A lysine stood out at the binding site on this plasmid stabilization protein from Methanobacteriaceae. It projected from a helix and met both acidic side chains and an aromatic ring of the starting nanobody, a reminder that lysine offers a hydrocarbon stem as well as a charged tip. Every structure described here, and every gain or loss, was estimated by computation rather than measured.

The target sequence: MNYKLFEHDKAKKFFKKHEKNKKLLLRINKEYKNILKNPFNSAYKELNSVKCPKCHRARVGNYRIIFYISERKGFIEIIDIIPRKDDYKLF

The starting nanobody, numbered sequentially rather than by an antibody scheme: EVQLVESGGGLVQPGGSLTLSCAASGFPFFLKGMAWYRQAPGKKRELVAFISDEGDTDYMDSVKGRFTISRDNAKNSVYLQMNSLRAEDTAVYYCAAVNMFNGGISWGQGTLVTVSS

Here is the predicted structure of the unmutated complex.
Amino acid sequence: MNYKLFEHDKAKKFFKKHEKNKKLLLRINKEYKNILKNPFNSAYKELNSVKCPKCHRARVGNYRIIFYISERKGFIEIIDIIPRKDDYKLF
Amino acid sequence: EVQLVESGGGLVQPGGSLTLSCAASGFPFFLKGMAWYRQAPGKKRELVAFISDEGDTDYMDSVKGRFTISRDNAKNSVYLQMNSLRAEDTAVYYCAAVNMFNGGISWGQGTLVTVSS
């Protein structure tokens, strides 16, 4: 299935906030490509979170990409990109 | 806000050369695919040349070997070198930024290229 990837406002704000850190943005962008290739990769653990009960996470250094897969629409939605230290705020 | 500003269009004789430039702002340029499209009067807009965020290029058949797309990520700019120009190359040329993940396109305002004796 060919998915299309869309960013929510929080993810767009992350790119703006970190616009001078090109290495980080390239790594996030590469992980977007990896997610598109195989969104159901077992490495993308499901979050057991009240705030996003069916979301998945992908690790990029000290950050996590939080995404949702809309199988009916064929969309991947990037909900947020958060520091790894903030994982506890998802539960 | 995404802004794409083309320049370098003009009148040129058949067999001549012209370089189009596109200055981009308002988005992370180095992450986007970039393209040149063209539209002649009464015709559909068509893809002329594409360059990926990683520098891979593709061209429509009729311009292959004559046109070269390039990008300069430090200047947030994309270029189209047009050589061996022909009358059928006459069109308004549009710079475009392509979202590689969903196919969304942002357009410039266009620059006119006229190839005529």
């Amino acid at each position: 299935m060919n998915y299309k990837l869309f960013e929510h406002d929080k993810a767009k704000k992350f790119f703006k906030k970190h616009e001078k850190n090109k290495k980080l943005l390239l790594r996030i962008n590469k992980e977007y490509k990896n997610i598109l290739k195989n969104p159901f990769n077992s490495a993308y653990k499901e979050l057991n979170s009240v705030k996003c009960p069916k979301c998945h996470r992908a690790r990029v250094g000290n950050y996590r990409i939080i995404f949702y897969i809309s199988e009916r629409k064929g969309f991947i939605e990037i909900i947020d990109i958060i520091p790894r230290k903030d994982d506890y705020k998802l539960f | 806000e995404v802004q794409l500003v083309e320049s370098g269009g003009g009148l040129v004789q058949p067999g001549g050369s012209l370089t189009l430039s596109c200055a981009a702002s308002g988005f992370p340029f180095f992450l986007k695919g970039m393209a040149w499209y063209r539209q002649a009067p009464g015709k559909k807009r068509e893809l002329v040349a594409f360059i990926s965020d990683e520098g891979d290029t593709d061209y429509m058949d009729s311009v292959k070997g004559r046109f070269t797309i390039s990008r300069d990520n430090a200047k947030n700019s994309v270029y189209l070198q047009m050589n061996s120009l022909r009358a059928e190359d006459t069109a308004v040329y549009y710079c475009a930024a392509v979202n590689m993940f969903n196919g969304g396109i942002s357009w410039g305002q266009g620059t006119l290229v006229t190839v005529s004796s």

The site combined a helical surface, including target Phe15, Leu25, Leu26, Asn29 and that lysine, Lys33, with a strand carrying Leu5 and Phe6. The binder's CDR1 loop lay against the helical surface, CDR2 paired with Lys33, and CDR3 reached both helix and strand. Each mutant was made from the running best, initially the starting design, and compared with it.

Leu31Ser changed a CDR1 leucine that rested against target Phe15 and Asn29. The mutant scored below the starting design. Serine could not be placed with confidence, but a small polar side chain probably left bare the hydrophobic surface that leucine had covered.

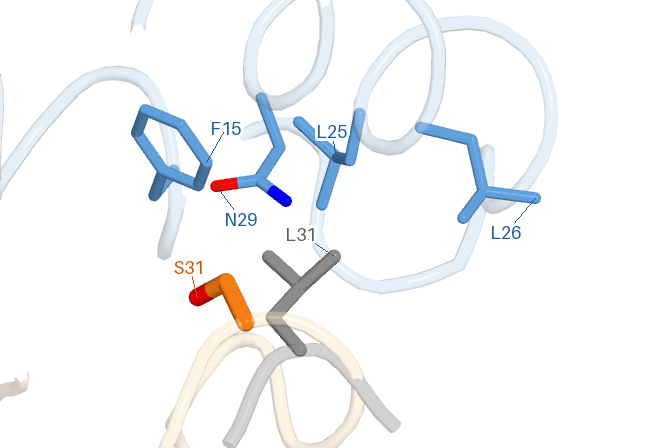
Leu31Ser, with the old side chain in gray, the new one in orange, and target Phe15, Leu25, Leu26 and Asn29 in blue. Each close-up shows one of several predicted models, with close polar atoms joined by dashes; the description keeps to bonds found in a majority of the models.

In CDR3, Asn102Gln lengthened a residue that hydrogen-bonded to the backbone of target Leu5 and touched Phe6. Computed binding went down. The new contacts were uncertain, although an extra methylene could plausibly carry the amide past its backbone partner.

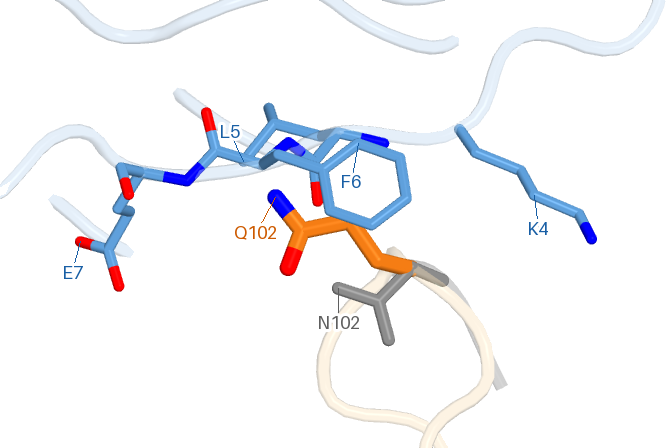
Asn102Gln laid onto the earlier design's pose, near target Lys4, Leu5 and Phe6.

Phe30Trp enlarged the CDR1 ring that lay against target Lys22, Leu25 and Leu26. This mutant scored below the running best, and no reliable bound arrangement emerged. Tryptophan is also aromatic and hydrophobic, so its bulk or shape may have been the difficulty.

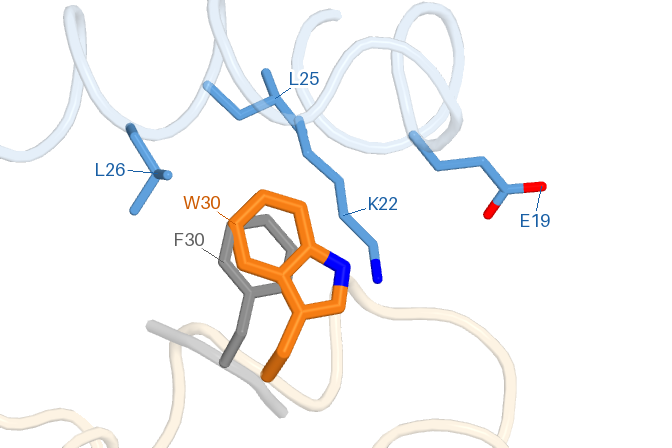
Phe30Trp beside target Glu19, Lys22, Leu25 and Leu26.

Met100Glu put a negative charge at a CDR3 position that had no consistent contact with the target. Computed binding went up, and the substitution was carried forward. Glutamate found no lasting partner either, so the contacts did not explain the gain. Longer-range attraction to this lysine-rich site was one possibility.

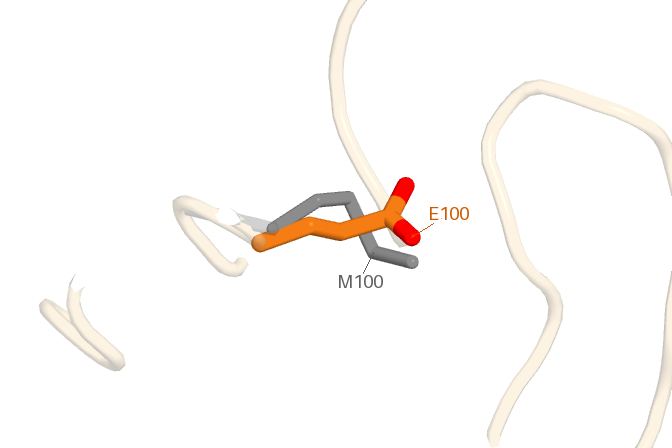
Met100Glu, with no target residue close enough to be drawn.

Phe101Asn replaced a CDR3 ring that nestled among target Leu5, Asn29, Tyr32, Lys33 and Leu36, while its backbone hydrogen-bonded to that of Leu5. The mutant scored far below the running best. Its placement was unresolved, but a small amide seemed a poor replacement for a ring spanning helix and strand.

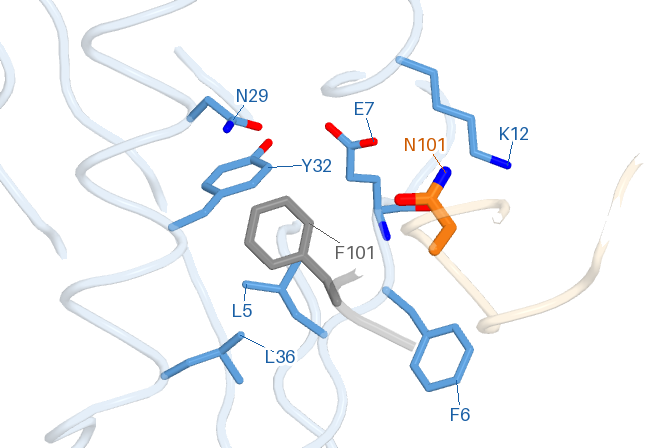
Phe101Asn laid onto the earlier design's pose, among target Leu5, Asn29, Tyr32 and Leu36.

In CDR2, Glu54Trp exchanged a salt-bridge partner of target Lys33 for a large neutral ring. Computed binding fell. The model gave no trustworthy contacts for tryptophan, and loss of the charge pair was the simplest inference.

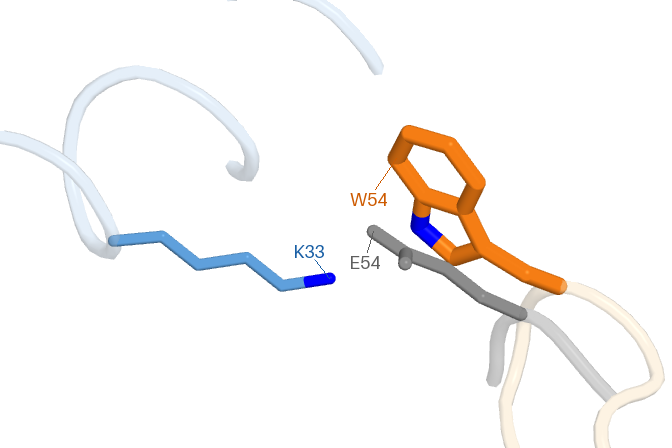
Glu54Trp beside target Lys33.

Leu31Met altered the leucine that, in the running best, touched target Phe15, Leu26 and Asn29. The mutant scored below that design, with its binding geometry unsettled. Methionine is hydrophobic but unbranched and more flexible, which suggested that leucine's shape mattered along with its nonpolar character.

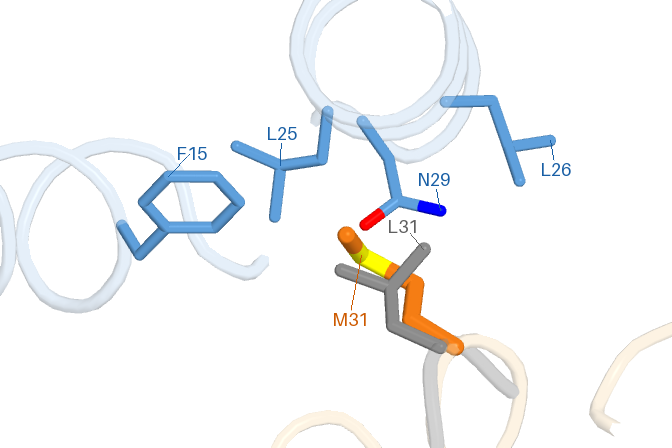
Leu31Met near target Phe15, Leu25, Leu26 and Asn29.

Phe101Arg placed a long, positive side chain where the ring had met target Leu5, Asn29, Tyr32, Lys33 and Leu36. Computed binding went down sharply. Arginine had no dependable modelled position, and burying its charge among leucines and beside a lysine would probably have been costly.

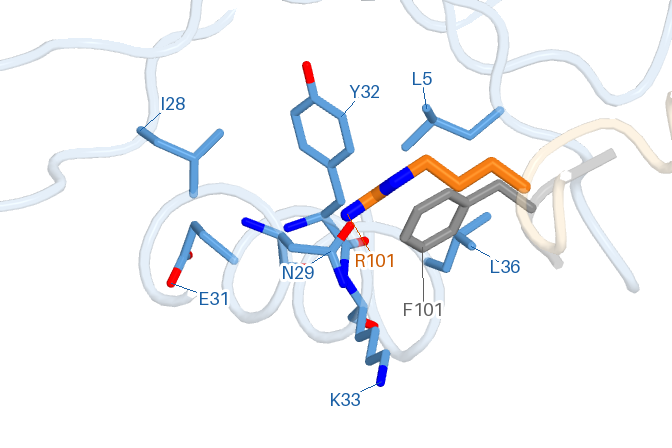
Phe101Arg laid onto the earlier design's pose, among target Leu5, Tyr32, Lys33 and Leu36.

Phe30His offered a smaller, more polar ring to the patch that phenylalanine covered, target Lys22, Leu25 and Leu26. It scored far below the running best and could not be positioned reliably. Together with the tryptophan result, this implied that aromaticity alone was insufficient and that the target leucines preferred a nonpolar face.

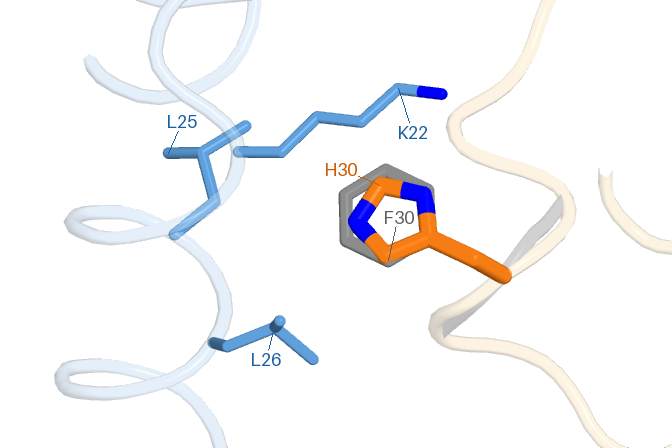
Phe30His laid onto the earlier design's pose, beside target Lys22, Leu25 and Leu26.

Leu31Tyr introduced a phenol ring where leucine contacted target Phe15, Leu26 and Asn29. A large drop in computed binding followed. The new contacts remained unknown, but tyrosine may have been too long and rigid for a space that suited a compact, branched side chain.

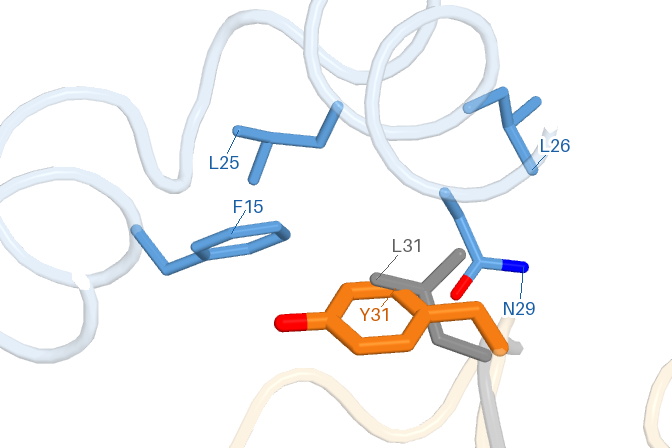
Leu31Tyr with target Phe15, Leu25, Leu26 and Asn29.

Asp53Tyr replaced a CDR2 aspartate that hydrogen-bonded to target Asn29 and formed a salt bridge with Lys33. The mutant scored above the running best, so the substitution was kept alongside Met100Glu. Tyrosine gave up those polar bonds, lay against Asn29 and Lys33, and reached target Leu26. Exposed salt bridges compete with water, and covering more of the helix was probably worth more here, especially with binder Glu54 still available to pair with the lysine.

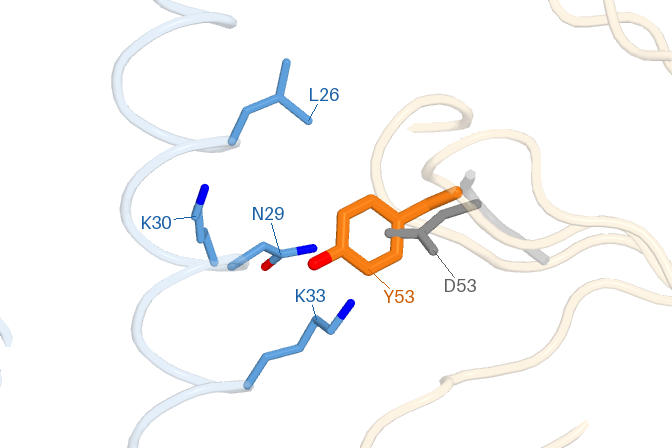
Asp53Tyr beside target Leu26, Asn29, Lys30 and Lys33.

Asn102Trp put an indole in place of the amide that bonded to the target's Leu5 backbone and leaned on Phe6. Computed binding went far down, and the bound geometry was unclear. As with glutamine, the likely lesson was that this strand suited a short hydrogen-bonding side chain.

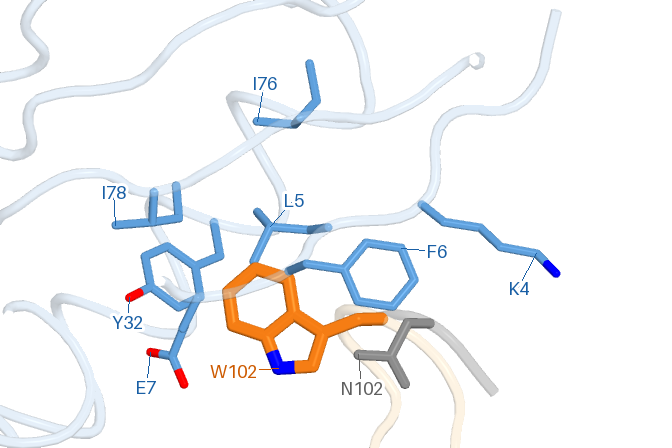
Asn102Trp laid onto the earlier design's pose, near target Lys4, Leu5, Phe6 and Glu7.

Phe30Val swapped the ring on target Lys22, Leu25 and Leu26 for a small, branched hydrocarbon. The mutant scored far below the running best. No firm contacts could be assigned, but valine was probably too short to cover the patch. Tryptophan's milder loss fitted a need for a surface both broad and nonpolar.

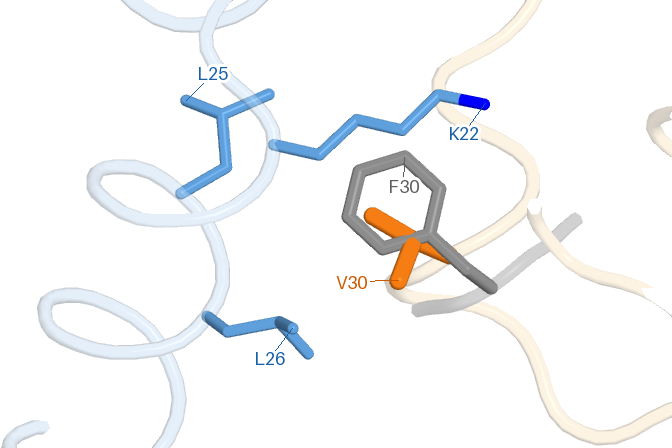
Phe30Val beside target Lys22, Leu25 and Leu26.

Phe101Pro changed both the side chain lying among target Leu5, Asn29, Tyr32, Lys33 and Leu36 and the backbone that paired with Leu5. Computed binding dropped steeply. The mutant lacked a convincing pose. Proline has no backbone NH to donate and restricts loop shape, so it may have disturbed the pairing besides losing the aromatic packing.

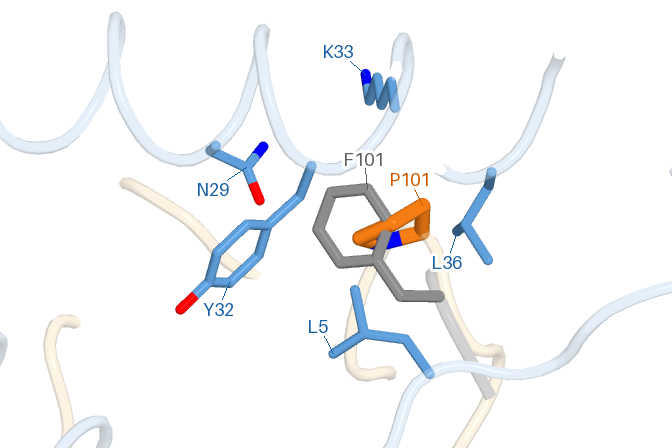
Phe101Pro among target Leu5, Asn29, Tyr32, Lys33 and Leu36.

Phe101Val put a smaller hydrophobic residue with an ordinary backbone into the same pocket, between target Leu5 and the helix bearing Tyr32 and Leu36. It scored far below the running best. Although its contacts were uncertain, the result suggested that the side chain had to fill the pocket as well as be nonpolar.

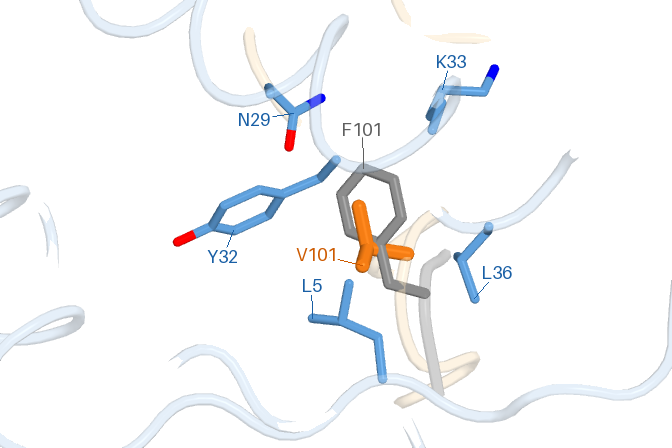
Phe101Val among target Leu5, Asn29, Tyr32, Lys33 and Leu36.

Pro28Leu altered a CDR1 proline that made no persistent contact with the target. Computed binding went up, and the substitution joined Asp53Tyr/Met100Glu in the running best. Leucine reached target Phe15, probably extending the hydrophobic contact made by binder Leu31. Releasing proline's backbone constraint may also have helped.

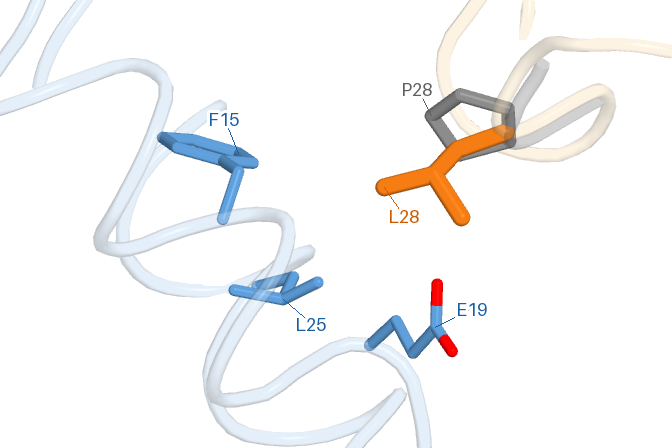
Pro28Leu near target Phe15, Glu19 and Leu25.

Phe101Asn was then made in this new background, where the ring still met target Leu5, Asn29, Tyr32, Lys33 and Leu36. The mutant scored below the running best, a milder loss than the same substitution had caused earlier. This time asparagine could be placed: it retained the backbone bond to Leu5, touched Leu5, Tyr32 and Leu36, and hydrogen-bonded to Asn29, but no longer contacted Lys33.

Its neighbours shifted too. Binder Glu54 moved its salt bridge from target Lys33 to Lys30, binder Glu100 paired with Lys33, and binder Leu31 gained contact with target Asn29, while binder Asn102 lost its bond to the Leu5 backbone. Pro28Leu and Asp53Tyr together may have helped hold the complex in place, but the new polar contacts apparently did not repay the loss of the ring.

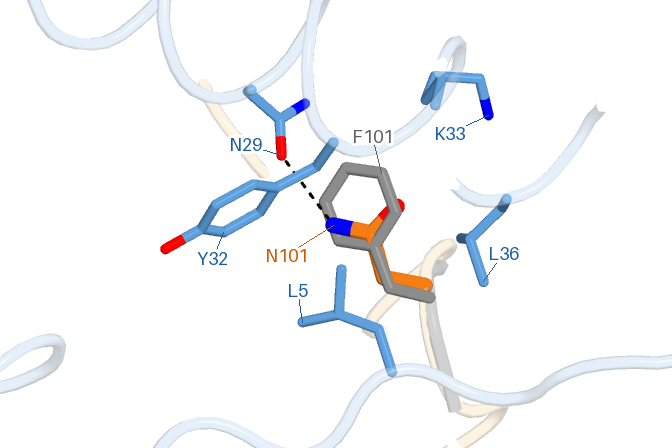
Phe101Asn among target Leu5, Asn29, Tyr32, Lys33 and Leu36.

The best design overall was Pro28Leu/Asp53Tyr/Met100Glu. It scored far above the starting nanobody, and its interface was predicted with moderate confidence.

Its sequence: EVQLVESGGGLVQPGGSLTLSCAASGFLFFLKGMAWYRQAPGKKRELVAFISYEGDTDYMDSVKGRFTISRDNAKNSVYLQMNSLRAEDTAVYYCAAVNEFNGGISWGQGTLVTVSS

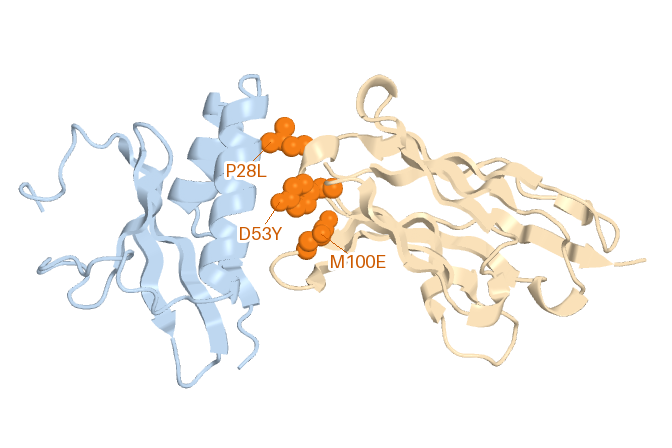
The whole final complex, with the target in pale blue, the binder in pale orange, and the Pro28Leu/Asp53Tyr/Met100Glu side chains as orange spheres.

The predictions favored a binder that covered the target's helical surface with well-fitted hydrophobic side chains while hydrogen-bonding to the adjacent strand. In CDR3, that meant phenylalanine at 101, filling the pocket around target Leu5, Tyr32 and Leu36, and a short amide, asparagine, at 102 for the Leu5 backbone. In CDR1, it meant phenylalanine at 30 over target Leu25 and Leu26, with leucines at 28 and 31 against Phe15. Around target Lys33, the preferred combination was tyrosine at binder position 53 for packing and glutamate at 54 for the salt bridge. Glutamate was also favored at 100, though it had no regular partner in the best design.

The predictions disfavored small, polar or charged replacements for Phe101, longer side chains at 102, changes of size or shape at 30 and 31, and trading the acid at 54 for a bulky ring. Even conservative substitutions lowered computed binding at the positions already packed against the target, whereas the gains came from residues that had been out of contact or had made only polar bonds.